Nanobody variants against a Weaselvirus MazG-like nucleotide pyrophosphohydrolase

The starting design is a nanobody (VHH) of 114 residues that sets CDR3 against a helix of its target, a MazG-like nucleotide pyrophosphohydrolase from an unclassified Weaselvirus. The target sequence may be one domain of that protein. All structures and binding effects described here are computed predictions, and nothing has been measured.

Target: MGIDIGQAHWAYGSFHRFRTRLAEAEGIDLNQMEGFQRPIGECARNSWTNDAGEDITILRPFLDHSDCDGELSWQECEQVVDRLAEILNEWAKASESEFDHDVYEGRVLVTEMRACINHKEALEFW

Starting nanobody: QVQLVESGGGLVQAGGSLRLSCAASGSVTSDNEMGWYRQAPGKQRELVAAIKGNGKIGYADSVKGRFTLSRDNAKNTVYLQMNSLKPEDTAVYYCNVYIDIIYWGQGTQVTVSS

Structure prediction before any mutation:
Amino acid sequence: MGIDIGQAHWAYGSFHRFRTRLAEAEGIDLNQMEGFQRPIGECARNSWTNDAGEDITILRPFLDHSDCDGELSWQECEQVVDRLAEILNEWAKASESEFDHDVYEGRVLVTEMRACINHKEALEFW
Amino acid sequence: QVQLVESGGGLVQAGGSLRLSCAASGSVTSDNEMGWYRQAPGKQRELVAAIKGNGKIGYADSVKGRFTLSRDNAKNTVYLQMNSLKPEDTAVYYCNVYIDIIYWGQGTQVTVSS
Repeated sequence: MGIDIGQAHWAYGSFHRFRTRLAEAEGIDLNQMEGFQRPIGECARNSWTNDAGEDITILRPFLDHSDCDGELSWQECEQVVDRLAEILNEWAKASESEFDHDVYEGRVLVTEMRACINHKEALEFW
Repeated sequence: QVQLVESGGGLVQAGGSLRLSCAASGSVTSDNEMGWYRQAPGKQRELVAAIKGNGKIGYADSVKGRFTLSRDNAKNTVYLQMNSLKPEDTAVYYCNVYIDIIYWGQGTQVTVSS
């Protein structure tokens, strides 16, 4: 089974790896962010907001989102899409492999986000 | 705007060959990545072959050694030479180019009979 976001598709584990890779481009270790259960006595996980109360990444609506249900509003897509596209272009330039699946499926996602923005429709996760 | 004109699909016997063409017009340059996806009924769309702006070419494992992608930069046209065709290659083949979104052609049917 996999994750569908509009016409974009990842195998289940591949979507988590995609978002982990994307967060890394923003200097974020996704697996250490708040919202994960921590053992008793451990320090708090990293916050999504800085000391000024601002999100540490413009990508938060996508990264801090359920992977298999819900939606992004078209406004959230508008917030996210340009930085997402920029990162994918950087990966495409750096890629040594013949295929970078994250680049190709990520660009389908960018296409879906821009369509949602143009039509003022939400982007659904399945 | 961007227009993609596909040709070359059809019906062919297993073991045969076809050559697909896709001419791009509008705001397309040789720096834009172009390629081919395919979709068989009831299956997910899959990337078949793509050529990057830097000229590097990638192929899906299922077609390596049988399919060859090339680009004529003067014409903004990509070609997919498909040899040793198998029934499992039967699909609608879609040309695409990435600029700020993916632009898709209308698709061309390839049918490989046994």

Numbering runs sequentially along each chain, without an antibody scheme. In CDR3, Tyr98 lies against the target's Arg107, Ile101 against Thr111 and Arg114, and Ile102 against Arg107 and Val108. The backbones of Asp100 and Ile102 hydrogen-bond to Arg114 and Thr111, respectively. Glu33 of CDR1 forms a salt bridge with Arg107. From the framework, Leu47 meets the target's Phe99, Lys64 pairs with its Glu98, Gln44 rests on His9, and Arg45 hydrogen-bonds to the backbone of Gln7. Each variant is made from, and compared with, the best design so far, called the baseline.

With I57T, in CDR2, predicted affinity rises. Ile57 has no consistent contact with the target, and the threonine only grazes Glu98 in a target loop. A smaller, polar side chain may sit more comfortably beside this acidic loop, although so faint a contact explains little. Thr57 joins the baseline.

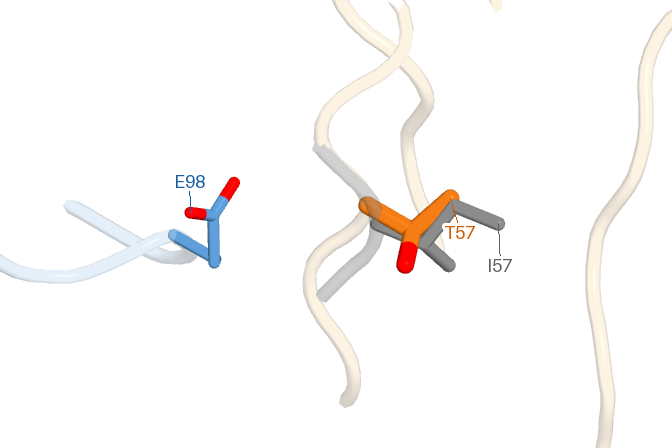
The I57T edit near the target's Glu98, with the old side chain gray, the new one orange and target residues blue. These views use one predicted model apiece and draw its polar contacts as dashes; the discussion ignores those that don't recur across predictions.

I102G, in CDR3, makes predicted affinity fall sharply. Ile102 covers the target's Arg107 and Val108 while its backbone bonds to Thr111; with glycine, the nanobody cannot be placed reliably. Removing the side chain probably costs both a hydrophobic contact and the stiffness that keeps that backbone bond aligned.

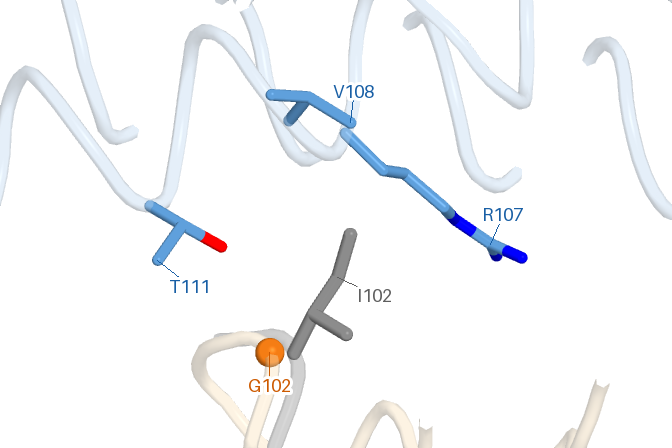
The I102G edit with the target's Arg107, Val108 and Thr111.

Predicted affinity rises with I101Q, one position earlier in CDR3. Glutamine lies against the target's Thr111 and Arg114 just as isoleucine does, and the more distant salt bridge from the binder's Lys64 to Glu98 reappears. A long side chain with an amide tip may suit these polar neighbors better, though no new local hydrogen bond shows up. The baseline now carries Thr57 and Gln101.

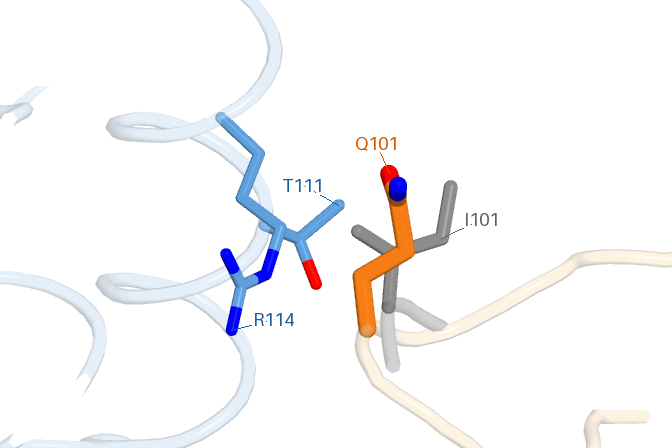
The I101Q edit beside the target's Thr111 and Arg114.

Y98T, also in CDR3, brings a large fall in predicted affinity. Threonine still reaches the target's Arg107, so the partner is unchanged. The likely difference is the quality of the contact: a tyrosine ring offers arginine a broad face and a possible cation–π interaction, which a short side chain cannot supply.

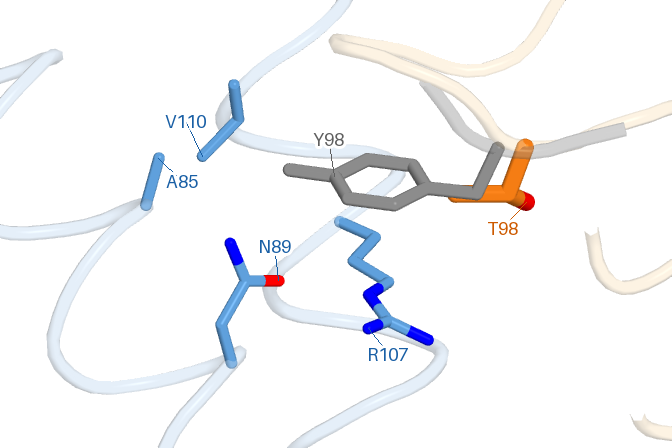
The Y98T edit among the target's Ala85, Asn89, Arg107 and Val110.

For T57N/I102Q, predicted affinity falls steeply. No dependable binding arrangement emerges. In the baseline, Thr57 makes no lasting target contact, whereas Ile102 engages Arg107, Val108 and Thr111. That makes the polar replacement at 102 the likelier cause, but the edits are not separated here.

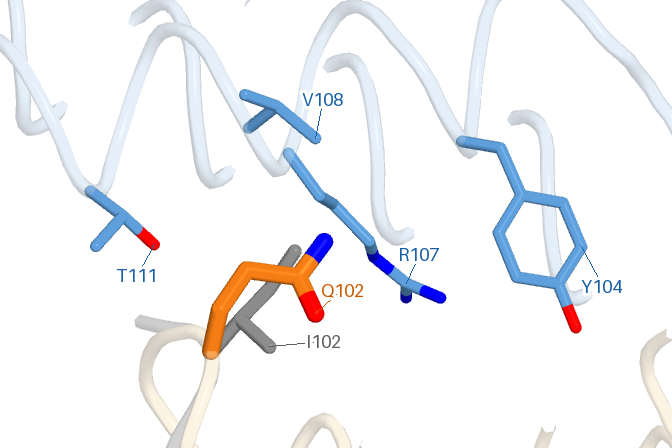
The I102Q edit with the target's Tyr104, Arg107, Val108 and Thr111.

E33Y, in CDR1, sends predicted affinity far below the baseline. The baseline's Glu33 lies against the target's Tyr104, hydrogen-bonds to it and forms a salt bridge with Arg107. Tyrosine merely brushes Phe99 and Arg107. The binder's Lys52 gains hydrogen bonds to the backbone of the target's Glu96 and Glu98, while Lys64 loses its salt bridge. The new bonds apparently cannot make up for the missing carboxylate.

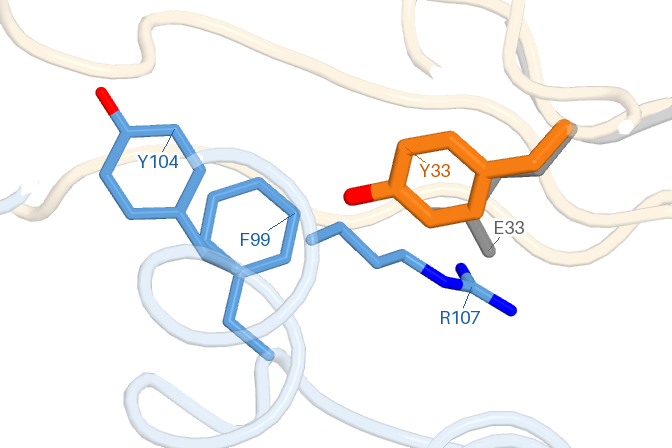
The E33Y edit near the target's Phe99, Tyr104 and Arg107.

Under Q101L, predicted affinity falls a long way. Leucine sits against the same target residues as glutamine, Thr111 and Arg114, so the contacts do not account for the loss. As with isoleucine earlier, a purely hydrocarbon side chain fares worse than glutamine, which suggests that the polar tip has value here.

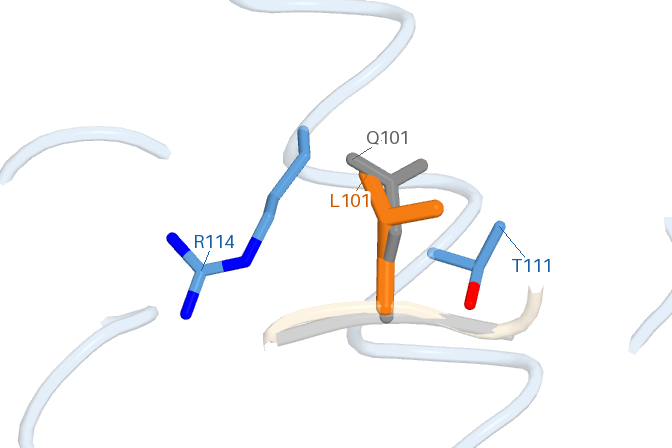
The Q101L edit beside the target's Thr111 and Arg114.

The paired CDR3 edits Q101N/I102E produce a steep fall in predicted affinity. Gln101 and Ile102 together cover the target helix from Arg107 to Arg114, and the variant has no trustworthy placement. Asparagine shortens the reach at 101, and glutamate puts a charge where isoleucine meets Val108. Either could be responsible, and nearby arginines evidently do not guarantee that an added acid helps.

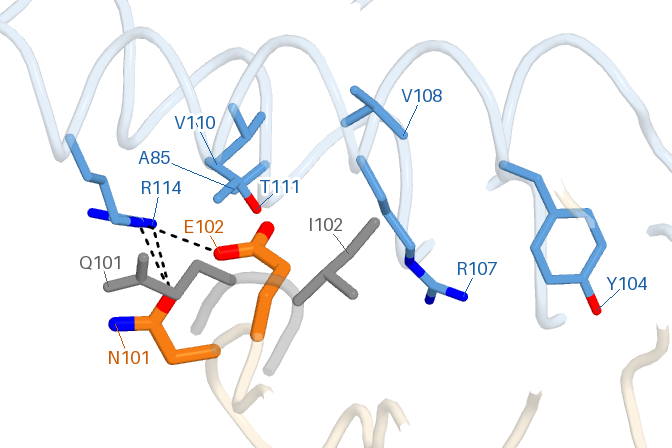
The Q101N/I102E edits with target residues including Arg107, Val108, Thr111 and Arg114.

With Y98L, predicted affinity falls heavily. The tyrosine's contact with the target's Arg107 gives way to a complex whose geometry is uncertain. Leucine is larger than threonine and hydrophobic, yet it is no substitute either, which suggests that the ring's shape or polarity matters beyond simple bulk.

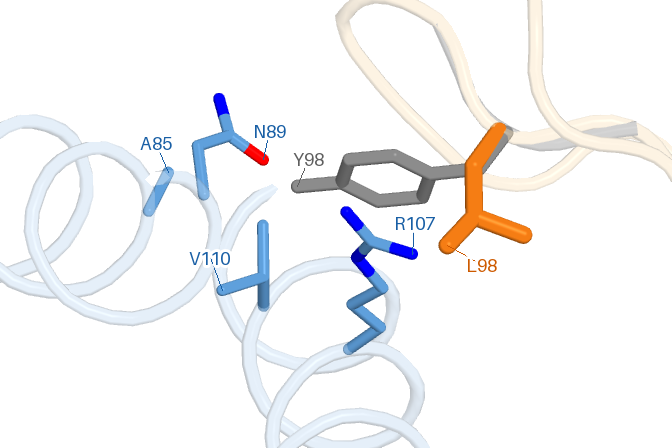
The Y98L variant laid onto the earlier design's pose, with the target's Ala85, Asn89, Arg107 and Val110.

Predicted affinity falls with Y98Q, though less severely. Glutamine keeps the contact with the target's Arg107, adds a hydrogen bond to it and reaches Tyr104, but the nanobody shifts. The binder's Tyr37 now meets Tyr104, and its Glu33 and Ala50 meet Phe99, while Glu33 loses its hold on both Tyr104 and Arg107. The new hydrogen bond seems a poor trade for that network, and Tyr98 stays.

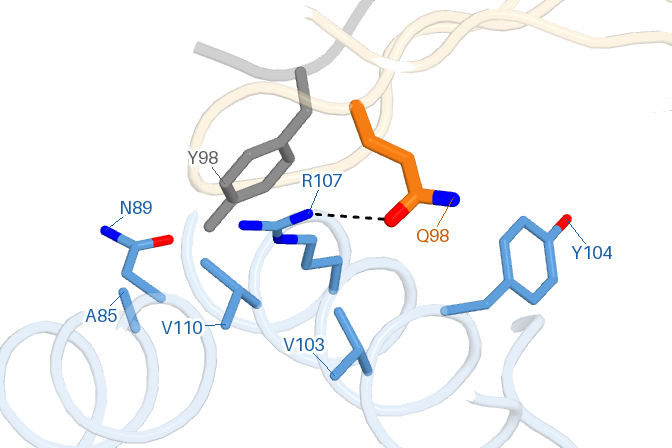
The Y98Q edit among target residues including Asn89, Tyr104, Arg107 and Val110.

E33L causes a large fall in predicted affinity. Leucine only skims the target's Tyr104 and Arg107, with neither the hydrogen bond nor the salt bridge that glutamate makes, and the binder's Lys64 again parts from Glu98. Leucine is close to glutamate in size, so the loss points to charge and hydrogen bonding as what this site needs.

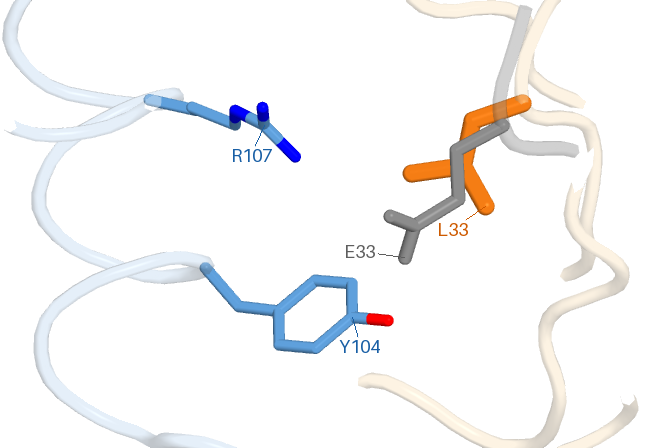
The E33L edit beside the target's Tyr104 and Arg107.

When G58F/Q101I is applied, predicted affinity falls. Gly58 in CDR2 hardly reaches the target's Phe99, whereas phenylalanine spreads across Ser97, Glu98 and Phe99. Isoleucine at 101 still meets Thr111 and Arg114. The target's Tyr104 gains the binder's Tyr37 as a neighbor but loses Glu33 and Leu47. The ring may disturb the fit around Tyr104, but the variant also undoes the favorable I101Q, so the loss cannot be assigned to phenylalanine.

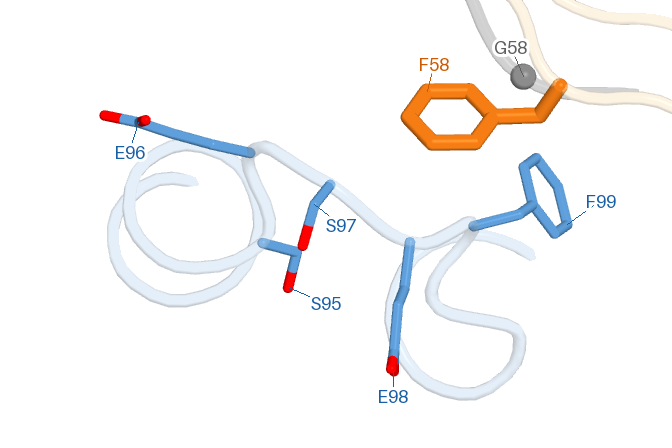
The G58F edit against the target's Ser95, Glu96, Ser97, Glu98 and Phe99.

D100N, in CDR3, leaves predicted affinity essentially unchanged. Both residues hydrogen-bond to the target's Arg114 through their own backbone, which probably explains why removing the side chain's charge matters so little. The baseline keeps Asp100.

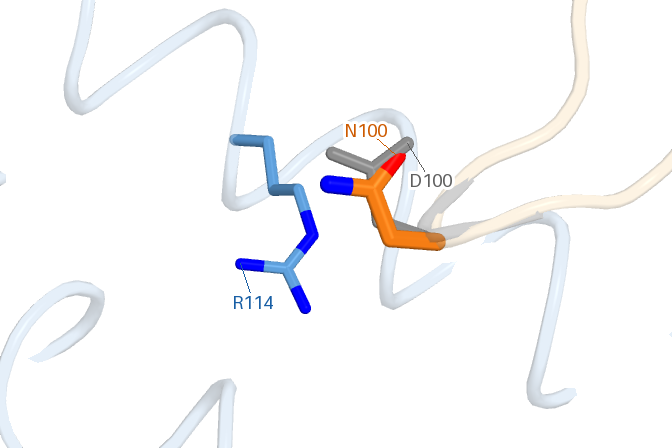
The D100N edit beside the target's Arg114.

Predicted affinity falls drastically for E33W/I102Q. The variant replaces Glu33, which bonds to the target's Tyr104 and Arg107, along with Ile102, which covers Arg107 and Val108, and its position on the target cannot be established. Single edits at each position have already been costly, so both changes may contribute.

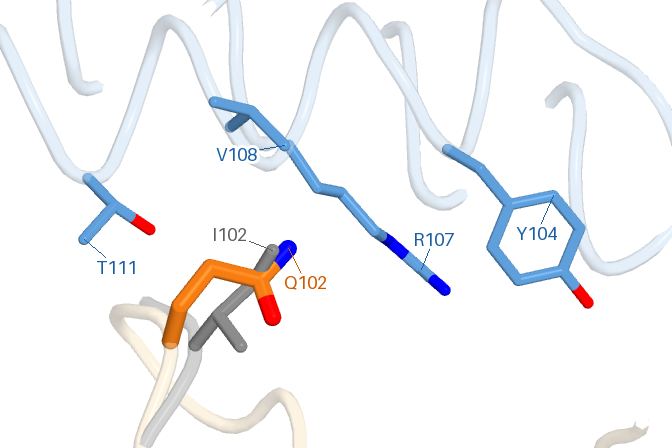
The I102Q edit with the variant laid onto the earlier design's pose, showing the target's Tyr104, Arg107, Val108 and Thr111.

With K56Y, in CDR2, predicted affinity holds about level. Lysine makes only glancing contact with the target's Glu96, while tyrosine rests against Glu96 and Ser97. The added surface may simply offset the loss of a positive charge near an acidic loop. The edit is not carried forward.

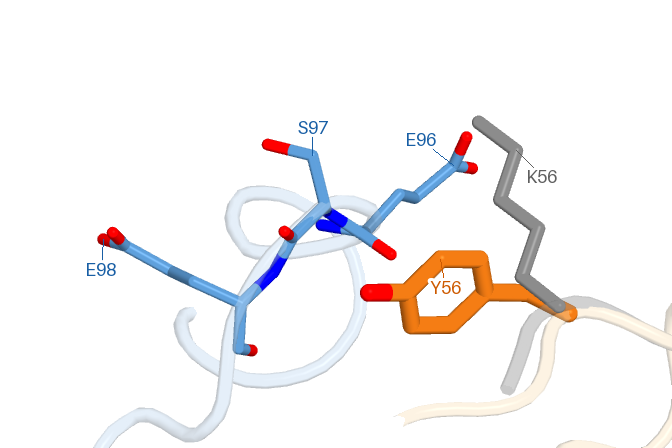
The K56Y edit near the target's Glu96, Ser97 and Glu98.

The CDR2 pair K52R/G58I makes no appreciable difference to predicted affinity. Lys52 hydrogen-bonds to the backbone of the target's Ala92; arginine keeps that bond, adds one to the Glu96 backbone and lies against both residues. Isoleucine at 58 reaches Ser97, Glu98, Phe99 and Tyr104, far more than glycine does, but the binder's Lys64 loses its salt bridge to Glu98. Gains and losses may cancel, and neither edit is kept.

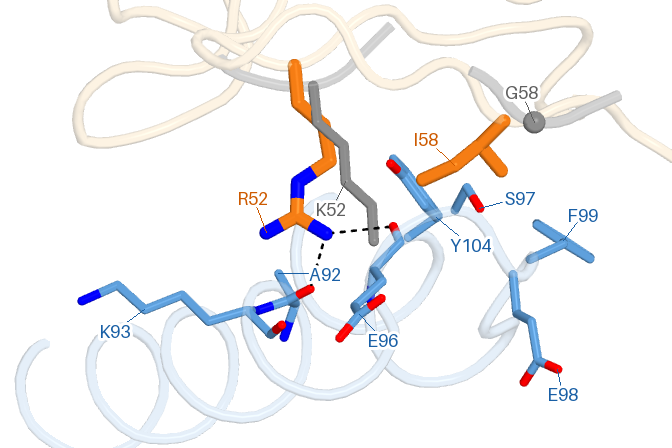
The K52R/G58I edits with target residues including Ala92, Glu96, Ser97, Glu98, Phe99 and Tyr104.

After K52Y, predicted affinity falls markedly. Tyrosine gives up the lysine's bond to the backbone of the target's Ala92 and instead leans on Tyr104 and hydrogen-bonds to it, while the binder's Glu33 loses its close fit against that ring. Position 52 seems to suit a long, positively charged donor that can reach backbone carbonyls, and an aromatic ring here may crowd Glu33.

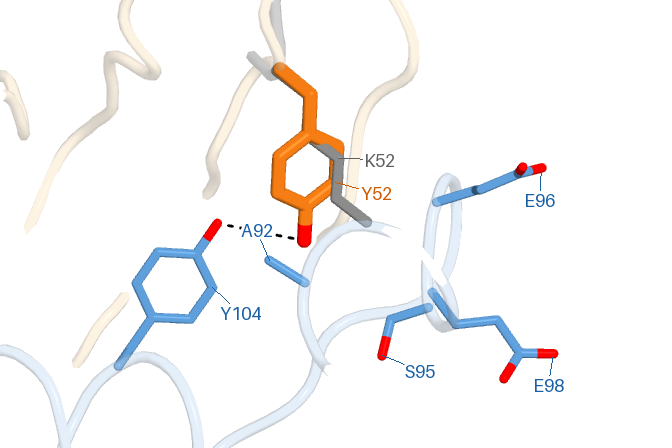
The K52Y edit among the target's Ala92, Ser95, Glu96, Glu98 and Tyr104.

With N54D/G58V, both in CDR2, predicted affinity rises. Neither asparagine nor aspartate at 54 holds a regular target contact, while valine extends the faint touch of Gly58 on Phe99 to cover Ser97, Glu98 and Phe99. The binder's Tyr37 gains a hydrogen bond to the Tyr104 backbone, and Lys52 gains bonds to Ser95 and the Glu96 backbone, although the Lys64 salt bridge goes. Valine may fill the space beside the loop without crowding it, but an indirect effect of Asp54 cannot be excluded. Both edits enter the baseline.

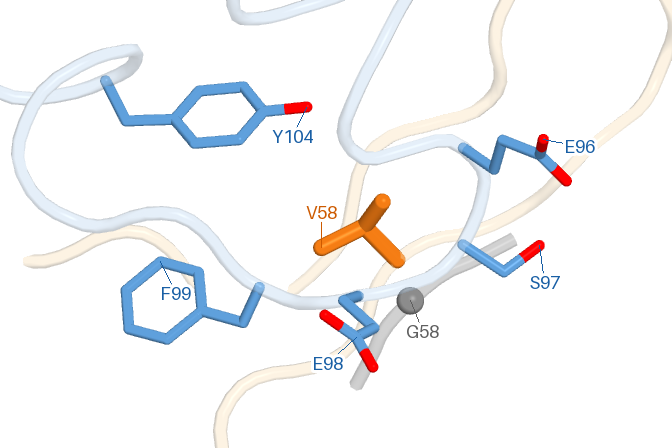
The G58V edit with the target's Glu96, Ser97, Glu98, Phe99 and Tyr104.

The best design overall is I57T/N54D/G58V/I101Q. Its predicted affinity is far above that of the starting design, and its interface is modelled with confidence.

Final nanobody: QVQLVESGGGLVQAGGSLRLSCAASGSVTSDNEMGWYRQAPGKQRELVAAIKGDGKTVYADSVKGRFTLSRDNAKNTVYLQMNSLKPEDTAVYYCNVYIDQIYWGQGTQVTVSS

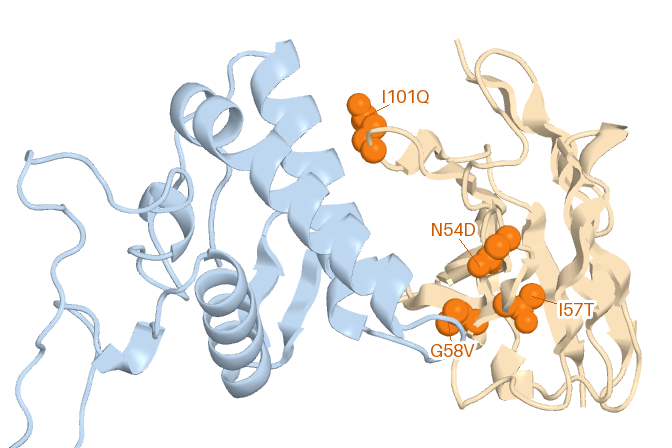
The whole final complex, with the target pale blue, the binder pale orange and the side chains that differ from the start as orange spheres.

The predictions favor a binder that surrounds the target's Arg107 with a carboxylate at 33, a tyrosine ring at 98 and a branched hydrophobic side chain at 102. Glu33 also bonds to the target's Tyr104, which the binder's Tyr37, Leu47 and Ala50 help to hold, and Ile102 also covers Val108. Further along the helix, Thr111 and Arg114 are best met by the long, neutral, polar glutamine at 101 and by backbone hydrogen bonds from 100 and 102. Position 100 accepts aspartate or asparagine.

Around the target's loop from Glu96 to Phe99, the predictions favor a long basic residue at 52 and threonine at 57, whose backbone bonds to Ser97 in the final design. They also favor valine at 58, though only tested alongside Asp54. Position 56 tolerates lysine or tyrosine, and the Lys64 salt bridge appears dispensable. The changes to avoid are uncharged hydrophobic or aromatic residues at 33, loss of the ring at 98, leucine at 101, tyrosine at 52 and glycine at 102. Polar residues at 102 also look unpromising, although they appear only in combination with other edits.